# Tuning a two-helix minibinder against a MarR family regulator

The target is a bacterial DNA-binding transcriptional regulator of the MarR family.

Target sequence: MDPVQEVERAMIAIRRSQSRRVLSRQADVDPNSVAVLDVIEECEQTGESCTVASVRTALSVDQPRASRLVAKAVEDGFVRREADQHDGRKALLRMTSAGRAALGQVHEVRRQRFAEAMAGWSVREQETFAKLLSRFMDGFAR

Starting binder, 79 residues: SSEEIEKLKVKIDIIENLIDFARFMIYSARQKLKKEPPGSEKARRLRERIAELKRRLKALRAFKRDLVEEVEALEAAEQ

Folding the sequences together gives this model.
């Protein structure tokens, strides 16, 4: 009834159906590894260094849990550590080629699910939705 | 105050969705950009769109950090 409340409920429902766990399972990639890879990608996209502290903050976990998630991703070959040239006491986190490929599979699953959700929409409808969604994002930047 | 915390957590969930959407839109635009001649007008527009989405992503991540800190502070005060 209230459009604002309807949007809120829809966003929550979408999060449940597009969760990292759901997408990772469909892509056959360990969701804990994807969680770390997501954070590294976010840092890349924003020009920020990625460290274990970045993982802790982004995933809302404590430092020991963040360290274990990173260590497992490194052990599995998805992530590597590099020494920070400006602060040698901190390790920078990077994706390996295997990590980038695994994350790419998750992105492809997401693309397919979005395409199915908008099946039968006109190009104009898809463009309008993308524009309105971007405008909605700007409302939170203030 | 328990109600205030829950309202903030819902907002965090919405922001996390928007972060995921922004990352996906960047990925999608990059896939399209790979198919374009480097000097084309469409390639220029795609690069501009990607830059705009990166600014949005940065702002969304900053806002999320602020909300998470607020929740943590409120939870600590109620212990």
């Amino acid at each position: 009834m209230d459009p604002v409340q309807e949007v809120e409920r829809a966003m929550i429902a979408i999060r449940r159906s597009q969760s990292r766990r759901v997408l990772s399972r469909q892509a056959d990639v360990d969701p804990n590894s994807v969680a770390v890879l997501d954070v590294i990608e976010e840092c890349e996209q924003t020009g920020e260094s990625c460290t274990v502290a970045s993982v802790r903050t982004a995933l809302s976990v404590d430092q020991p849990r963040a360290s274990r998630l990173v260590a497992k991703a490194v052990e599995d070959g998805f992530v590597r550590r590099e020494a920070d040239q400006h602060d040698g006491r901190k390790a920078l986190l990077r994706m390996t080629s295997a990590g980038r490929a695994a994350l790419g599979q998750v992105h492809e699953v997401r693309r397919q699910r979005f395409a199915e959700a908008m099946a039968g929409w006109s190009v104009r409808e898809q463009e309008t939705f993308a524009k309105l969604l971007s405008r909605f994002m700007d409302g939170f930047a203030r | 105050s328990s109600e205030e915390i829950e309202k903030l957590k819902v907002k965090i969930d919405i922001i996390e969705n928007l972060i995921d959407f922004a990352r996906f839109m960047i990925y999608s635009a990059r896939q399209k950009l790979k198919k374009e001649p480097p000097g084309s007008e469409k390639a220029r527009r795609l690069r501009e769109r990607i830059a705009e989405l990166k600014r949005r992503l940065k702002a969304l991540r900053a806002f999320k950090r602020d909300l998470v800190e607020e929740v943590e502070a409120l939870e600590a005060a109620e212990q």

All structures and binding effects here are computed, and none is measured experimentally.

The binder's first helix sets Leu18, Phe21 and Met25 against a hydrophobic target surface that includes Met11, Leu133, Met137 and Phe140. On its second helix, Arg56 pairs with target Asp138, and Arg61 with target Glu42 and Glu48. Each trial is compared with the baseline, the best design so far. Replacements always refer to binder residues.

## Trial 1: Leu57Pro

Leu57Pro is predicted to be damaging. Leucine rests against target Gln45 and Thr46, whereas proline touches Glu42 instead. Proline also lacks the backbone hydrogen-bond donor a helix needs, so it may distort the second helix.

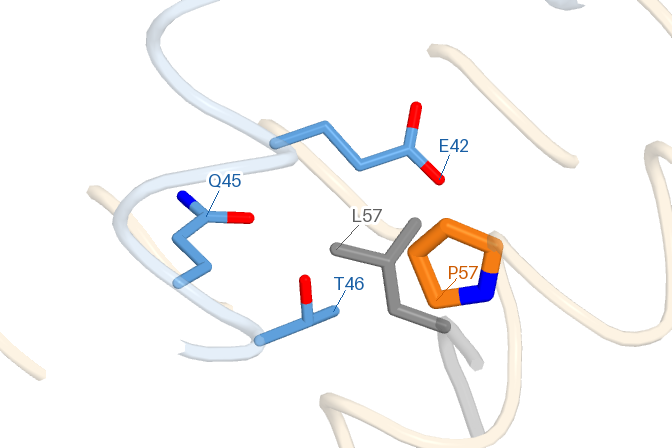
Leu57Pro near target Glu42, Gln45 and Thr46, with the old side chain gray, the new one orange and target residues blue. These views use one predicted model apiece and draw its polar contacts as dashes; the text goes by what most predictions agree on, which may be fewer bonds.

## Trial 2: Phe21Lys + Leu57Tyr

Computed binding falls sharply with Phe21Lys + Leu57Tyr, and the model finds no reliable placement. Phe21 contacts target Met11, Ile14, Phe114 and Leu133, an oily setting for a charged lysine. The bulkier Tyr57 may also contribute.

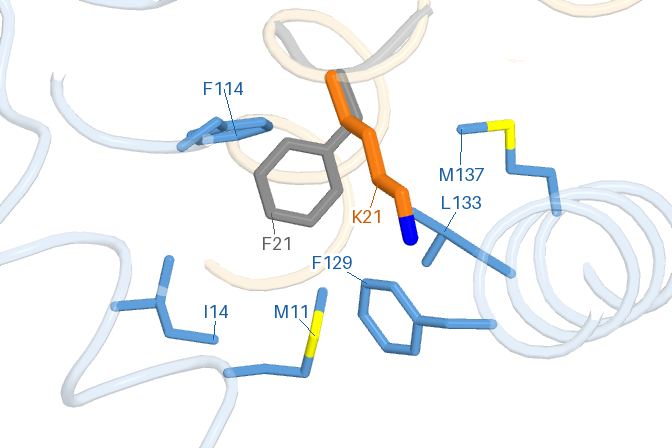
Phe21Lys, overlaid on the earlier pose, near target Met11, Ile14, Phe114 and Leu133.

## Trial 3: Glu52Arg + Phe63Lys

With Glu52Arg + Phe63Lys, the design is more likely to bind, by the model. Position 52 has no lasting target contact either way. Phe63 lies against target Phe140, while Lys63 touches Ala141 and hydrogen-bonds to the backbone of Arg142, the target's last residue. That bond may help, though neither replacement is tested alone. Both enter the baseline.

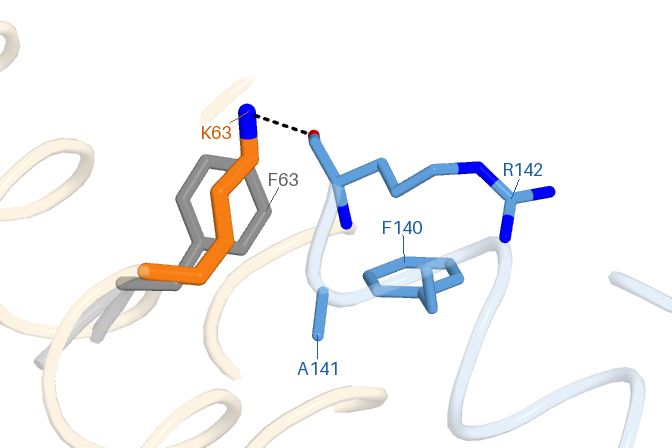
Phe63Lys beside target Phe140, Ala141 and Arg142.

## Trial 4: Arg56Trp + Arg61His

Arg56Trp + Arg61His is predicted to be severely damaging, leaving the binder's position uncertain. The arginines form salt bridges to target Asp138, Glu42 and Glu48. Neither ring offers the same reach and dependable positive charge, which may explain the loss.

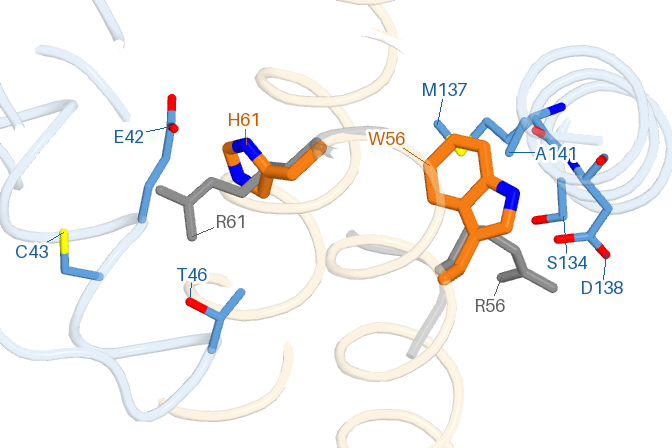
Arg56Trp + Arg61His, overlaid on the earlier pose, near target Glu42, Thr46 and Asp138.

## Trial 5: Glu16Asp + Asn17Tyr

Glu16Asp + Asn17Tyr sends computed binding far down. The shorter Asp16 loses the salt bridge to target Arg15. Tyr17 gives up a hydrogen bond to the backbone of target Met11 while adding contact with target Ile14. Its large ring may fit poorly, but the two effects cannot be separated.

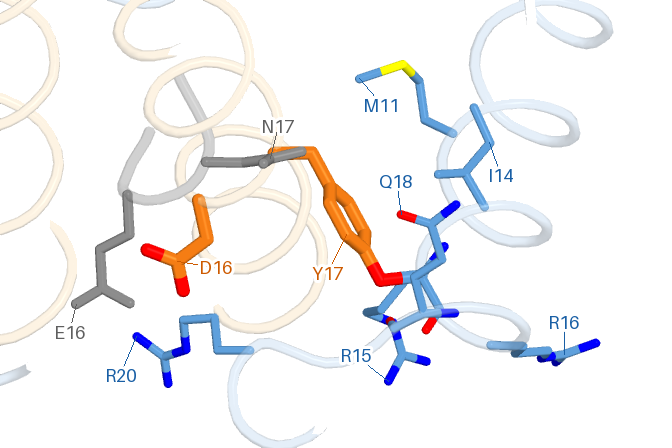
Glu16Asp + Asn17Tyr near target Met11, Ile14 and Arg15.

## Trial 6: Met25Lys

Met25Lys makes the design much less likely to bind, by the model, and no dependable pose emerges. Methionine nestles against target Leu133 and Met137. Lysine is similarly long, but its charge is probably costly to bury there.

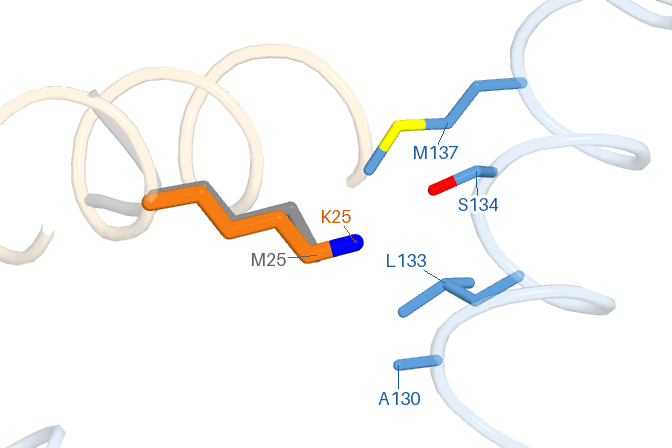
Met25Lys, overlaid on the earlier pose, near target Leu133 and Met137.

## Trial 7: Val10Ile + Asn17Gln

Val10Ile + Asn17Gln is predicted to be tolerated. Position 10 shifts its contact from target Ile12 to Glu8. Gln17 keeps the hydrogen bond to the backbone of target Met11 and adds one to Arg15. These conservative replacements bring no clear gain, so the baseline stays.

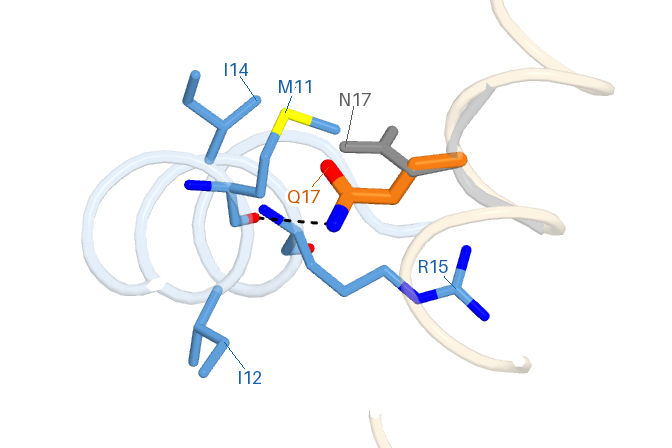
Asn17Gln near target Met11, Ile12, Ile14 and Arg15.

## Trial 8: Glu16Lys + Lys63Arg

Computed binding holds steady with Glu16Lys + Lys63Arg, and neither is kept. Arg63 reproduces lysine's contacts with target Ala141 and Arg142. Lys16 puts a like charge beside target Arg15, suggesting that the former salt bridge is dispensable.

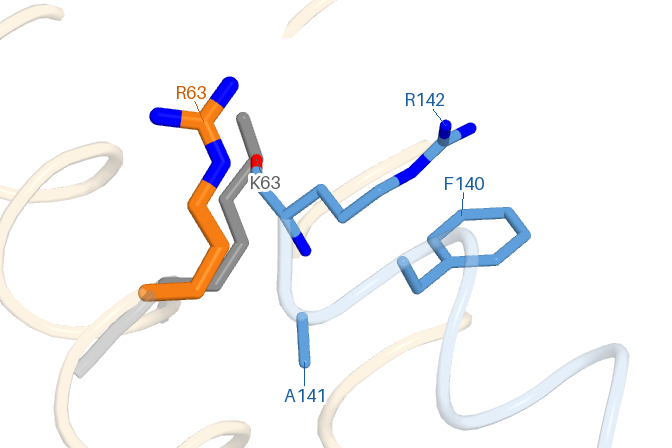
Lys63Arg beside target Phe140, Ala141 and Arg142.

## Trial 9: Glu16Lys + Arg56Leu

Glu16Lys + Arg56Leu is also predicted to be tolerated, leaving the baseline unchanged. Lys16 has no persistent target contact here. Leu56 loses the salt bridge to target Asp138 but still touches that residue and Met137, so charge at position 56 appears optional.

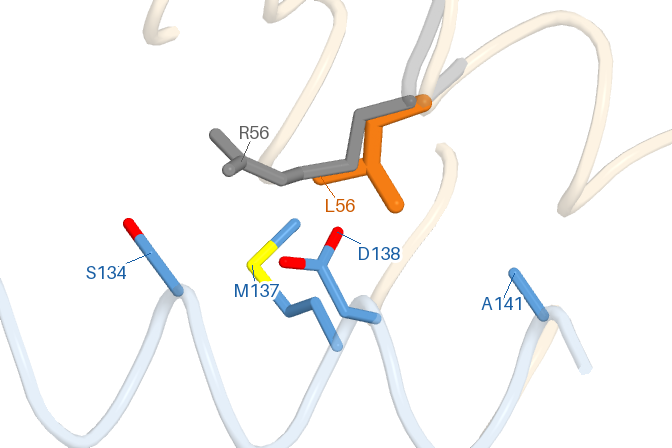
Arg56Leu near target Ser134, Met137 and Asp138.

## Trial 10: Phe21Ile + Phe24Gln

Phe21Ile + Phe24Gln is predicted to be advantageous. Ile21 stays hydrophobic but retains only target Met137 from phenylalanine's wider contacts. Gln24 still touches target Phe114 and adds hydrogen bonds to His107 and Arg110. An amide plausibly suits these polar neighbors better than a ring, although the credit belongs to the pair. Both join the baseline.

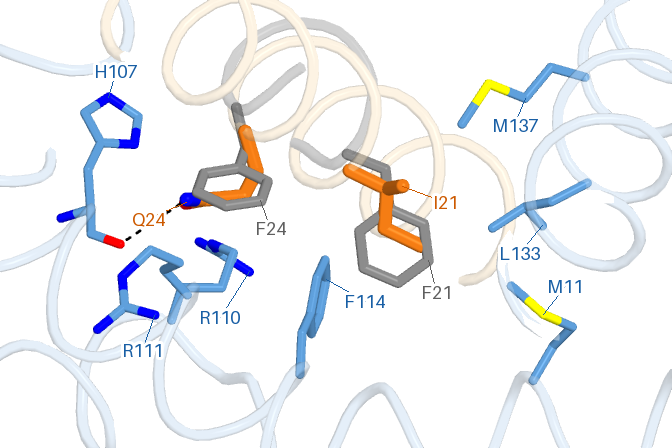
Phe21Ile + Phe24Gln near target His107, Arg110, Phe114 and Met137.

## Trial 11: Leu18Ile

Computed binding goes down with Leu18Ile. Isoleucine keeps target Met11, Met137 and Phe140 but loses Phe136. The two side chains are equal in size, so branching closer to the backbone probably spoils the fit.

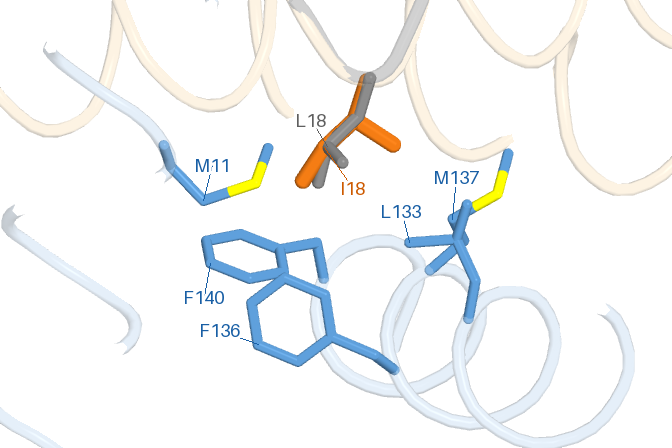
Leu18Ile among target Met11, Phe136, Met137 and Phe140.

## Trial 12: Ser28Arg + Arg65Glu

Ser28Arg + Arg65Glu leaves the design less likely to bind, by the model. Ser28 only grazes target Arg111, whereas Arg28 presses a like charge against it. Position 65 trades a faint contact with target Glu48 for one with Thr57. Repulsion at position 28 is a plausible but unisolated cause.

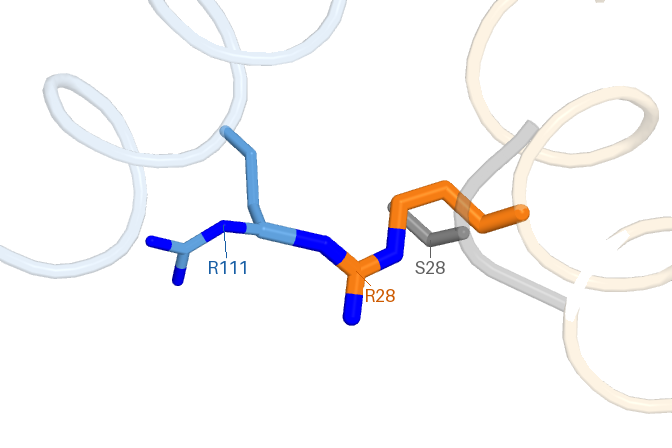
Ser28Arg beside target Arg111.

## Trial 13: Arg61Gln

Arg61Gln is predicted to be damaging. Arginine forms salt bridges to target Glu42 and Glu48 and a hydrogen bond to Thr46. Glutamine manages only a hydrogen bond to Glu42, suggesting that this acidic patch favors a long, positive side chain.

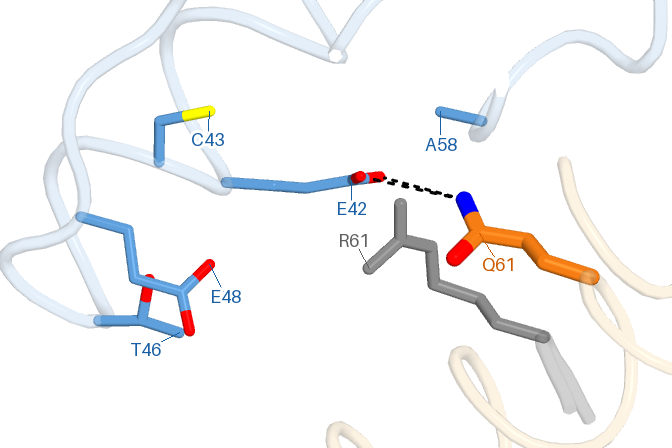
Arg61Gln near target Glu42, Thr46 and Glu48.

## Trial 14: Arg56Trp

Computed binding drops steeply with Arg56Trp alone. Tryptophan still touches target Ser134 and Met137, and a hydrogen bond replaces the salt bridge to Asp138. Because leucine is tolerated in trial 9, bulk is a likelier cause than lost charge. Binder Leu18 and Ala22 also lose contact with target Met137. This replacement could account for much of the loss in trial 4.

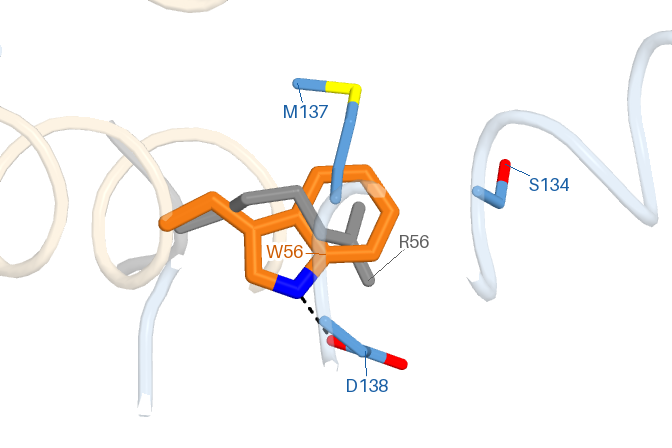
Arg56Trp against target Ser134, Met137 and Asp138.

## Trial 15: Asp20Trp + Lys58Ser

Asp20Trp + Lys58Ser is predicted to be strongly damaging. Trp20 removes a negative charge near target Asp38 and Glu42 and leans on Arg110, but binder Gln24 loses a hydrogen bond to target His107. Ser58 no longer reaches target Thr46. Crowding by the ring, the lost contact, or both may be responsible.

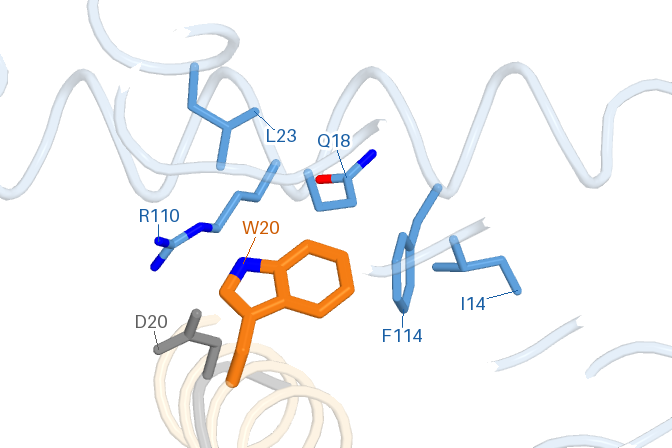
Asp20Trp near target Ile14, Arg110 and Phe114.

## Trial 16: Asn17Leu

Computed binding goes up with Asn17Leu, which enters the baseline. Leucine gives up the hydrogen bond to the backbone of target Met11 and fits against target Met11, Ile14 and Arg15. Hydrophobic packing seems to outweigh that bond. Tyr17 touches the same residues in trial 5, so its poor result may reflect ring size or the accompanying Glu16Asp.

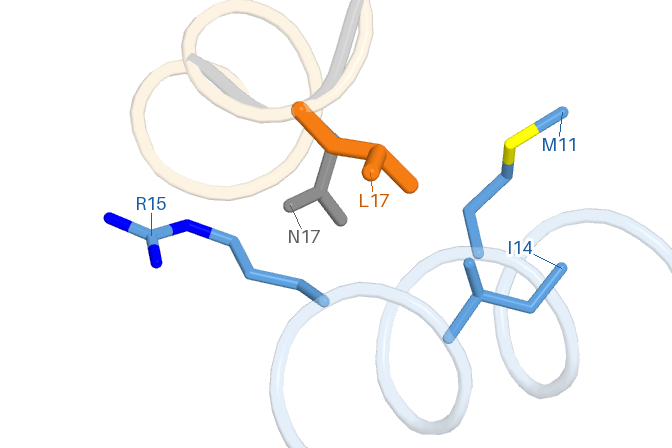
Asn17Leu against target Met11, Ile14 and Arg15.

## The final design and what the target favors

The best design carries Asn17Leu + Phe21Ile + Phe24Gln + Glu52Arg + Phe63Lys. By the model, it is far more likely to bind than the starting design, and its interface is confidently predicted.

Final sequence: SSEEIEKLKVKIDIIELLIDIARQMIYSARQKLKKEPPGSEKARRLRERIARLKRRLKALRAKKRDLVEEVEALEAAEQ

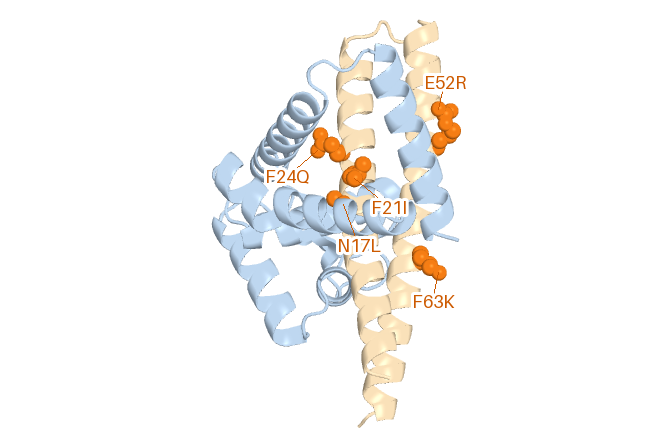
The final complex, with the target pale blue, the binder pale orange and side chains that differ from the start as orange spheres.

The predictions favor a hydrophobic center of binder Leu17, Leu18, Ile21 and Met25, facing target Met11, Ile14, Leu133, Phe136, Met137 and Phe140. Shape matters here, with leucine preferred to isoleucine at position 18.

Around that center, they favor binder Arg61 against target Glu42 and Glu48. With evidence only from paired replacements, they also support Gln24 by target His107 and Arg110, and lysine or arginine at position 63 by the target's chain end. The salt bridges from binder positions 16 and 56 appear dispensable.

The clearest binder replacements to avoid are lysine at 25, tryptophan at 56 and proline at 57. Lysine at 21, tyrosine at 17, tryptophan at 20 and arginine at 28 are also suspect, though each appears only alongside another replacement.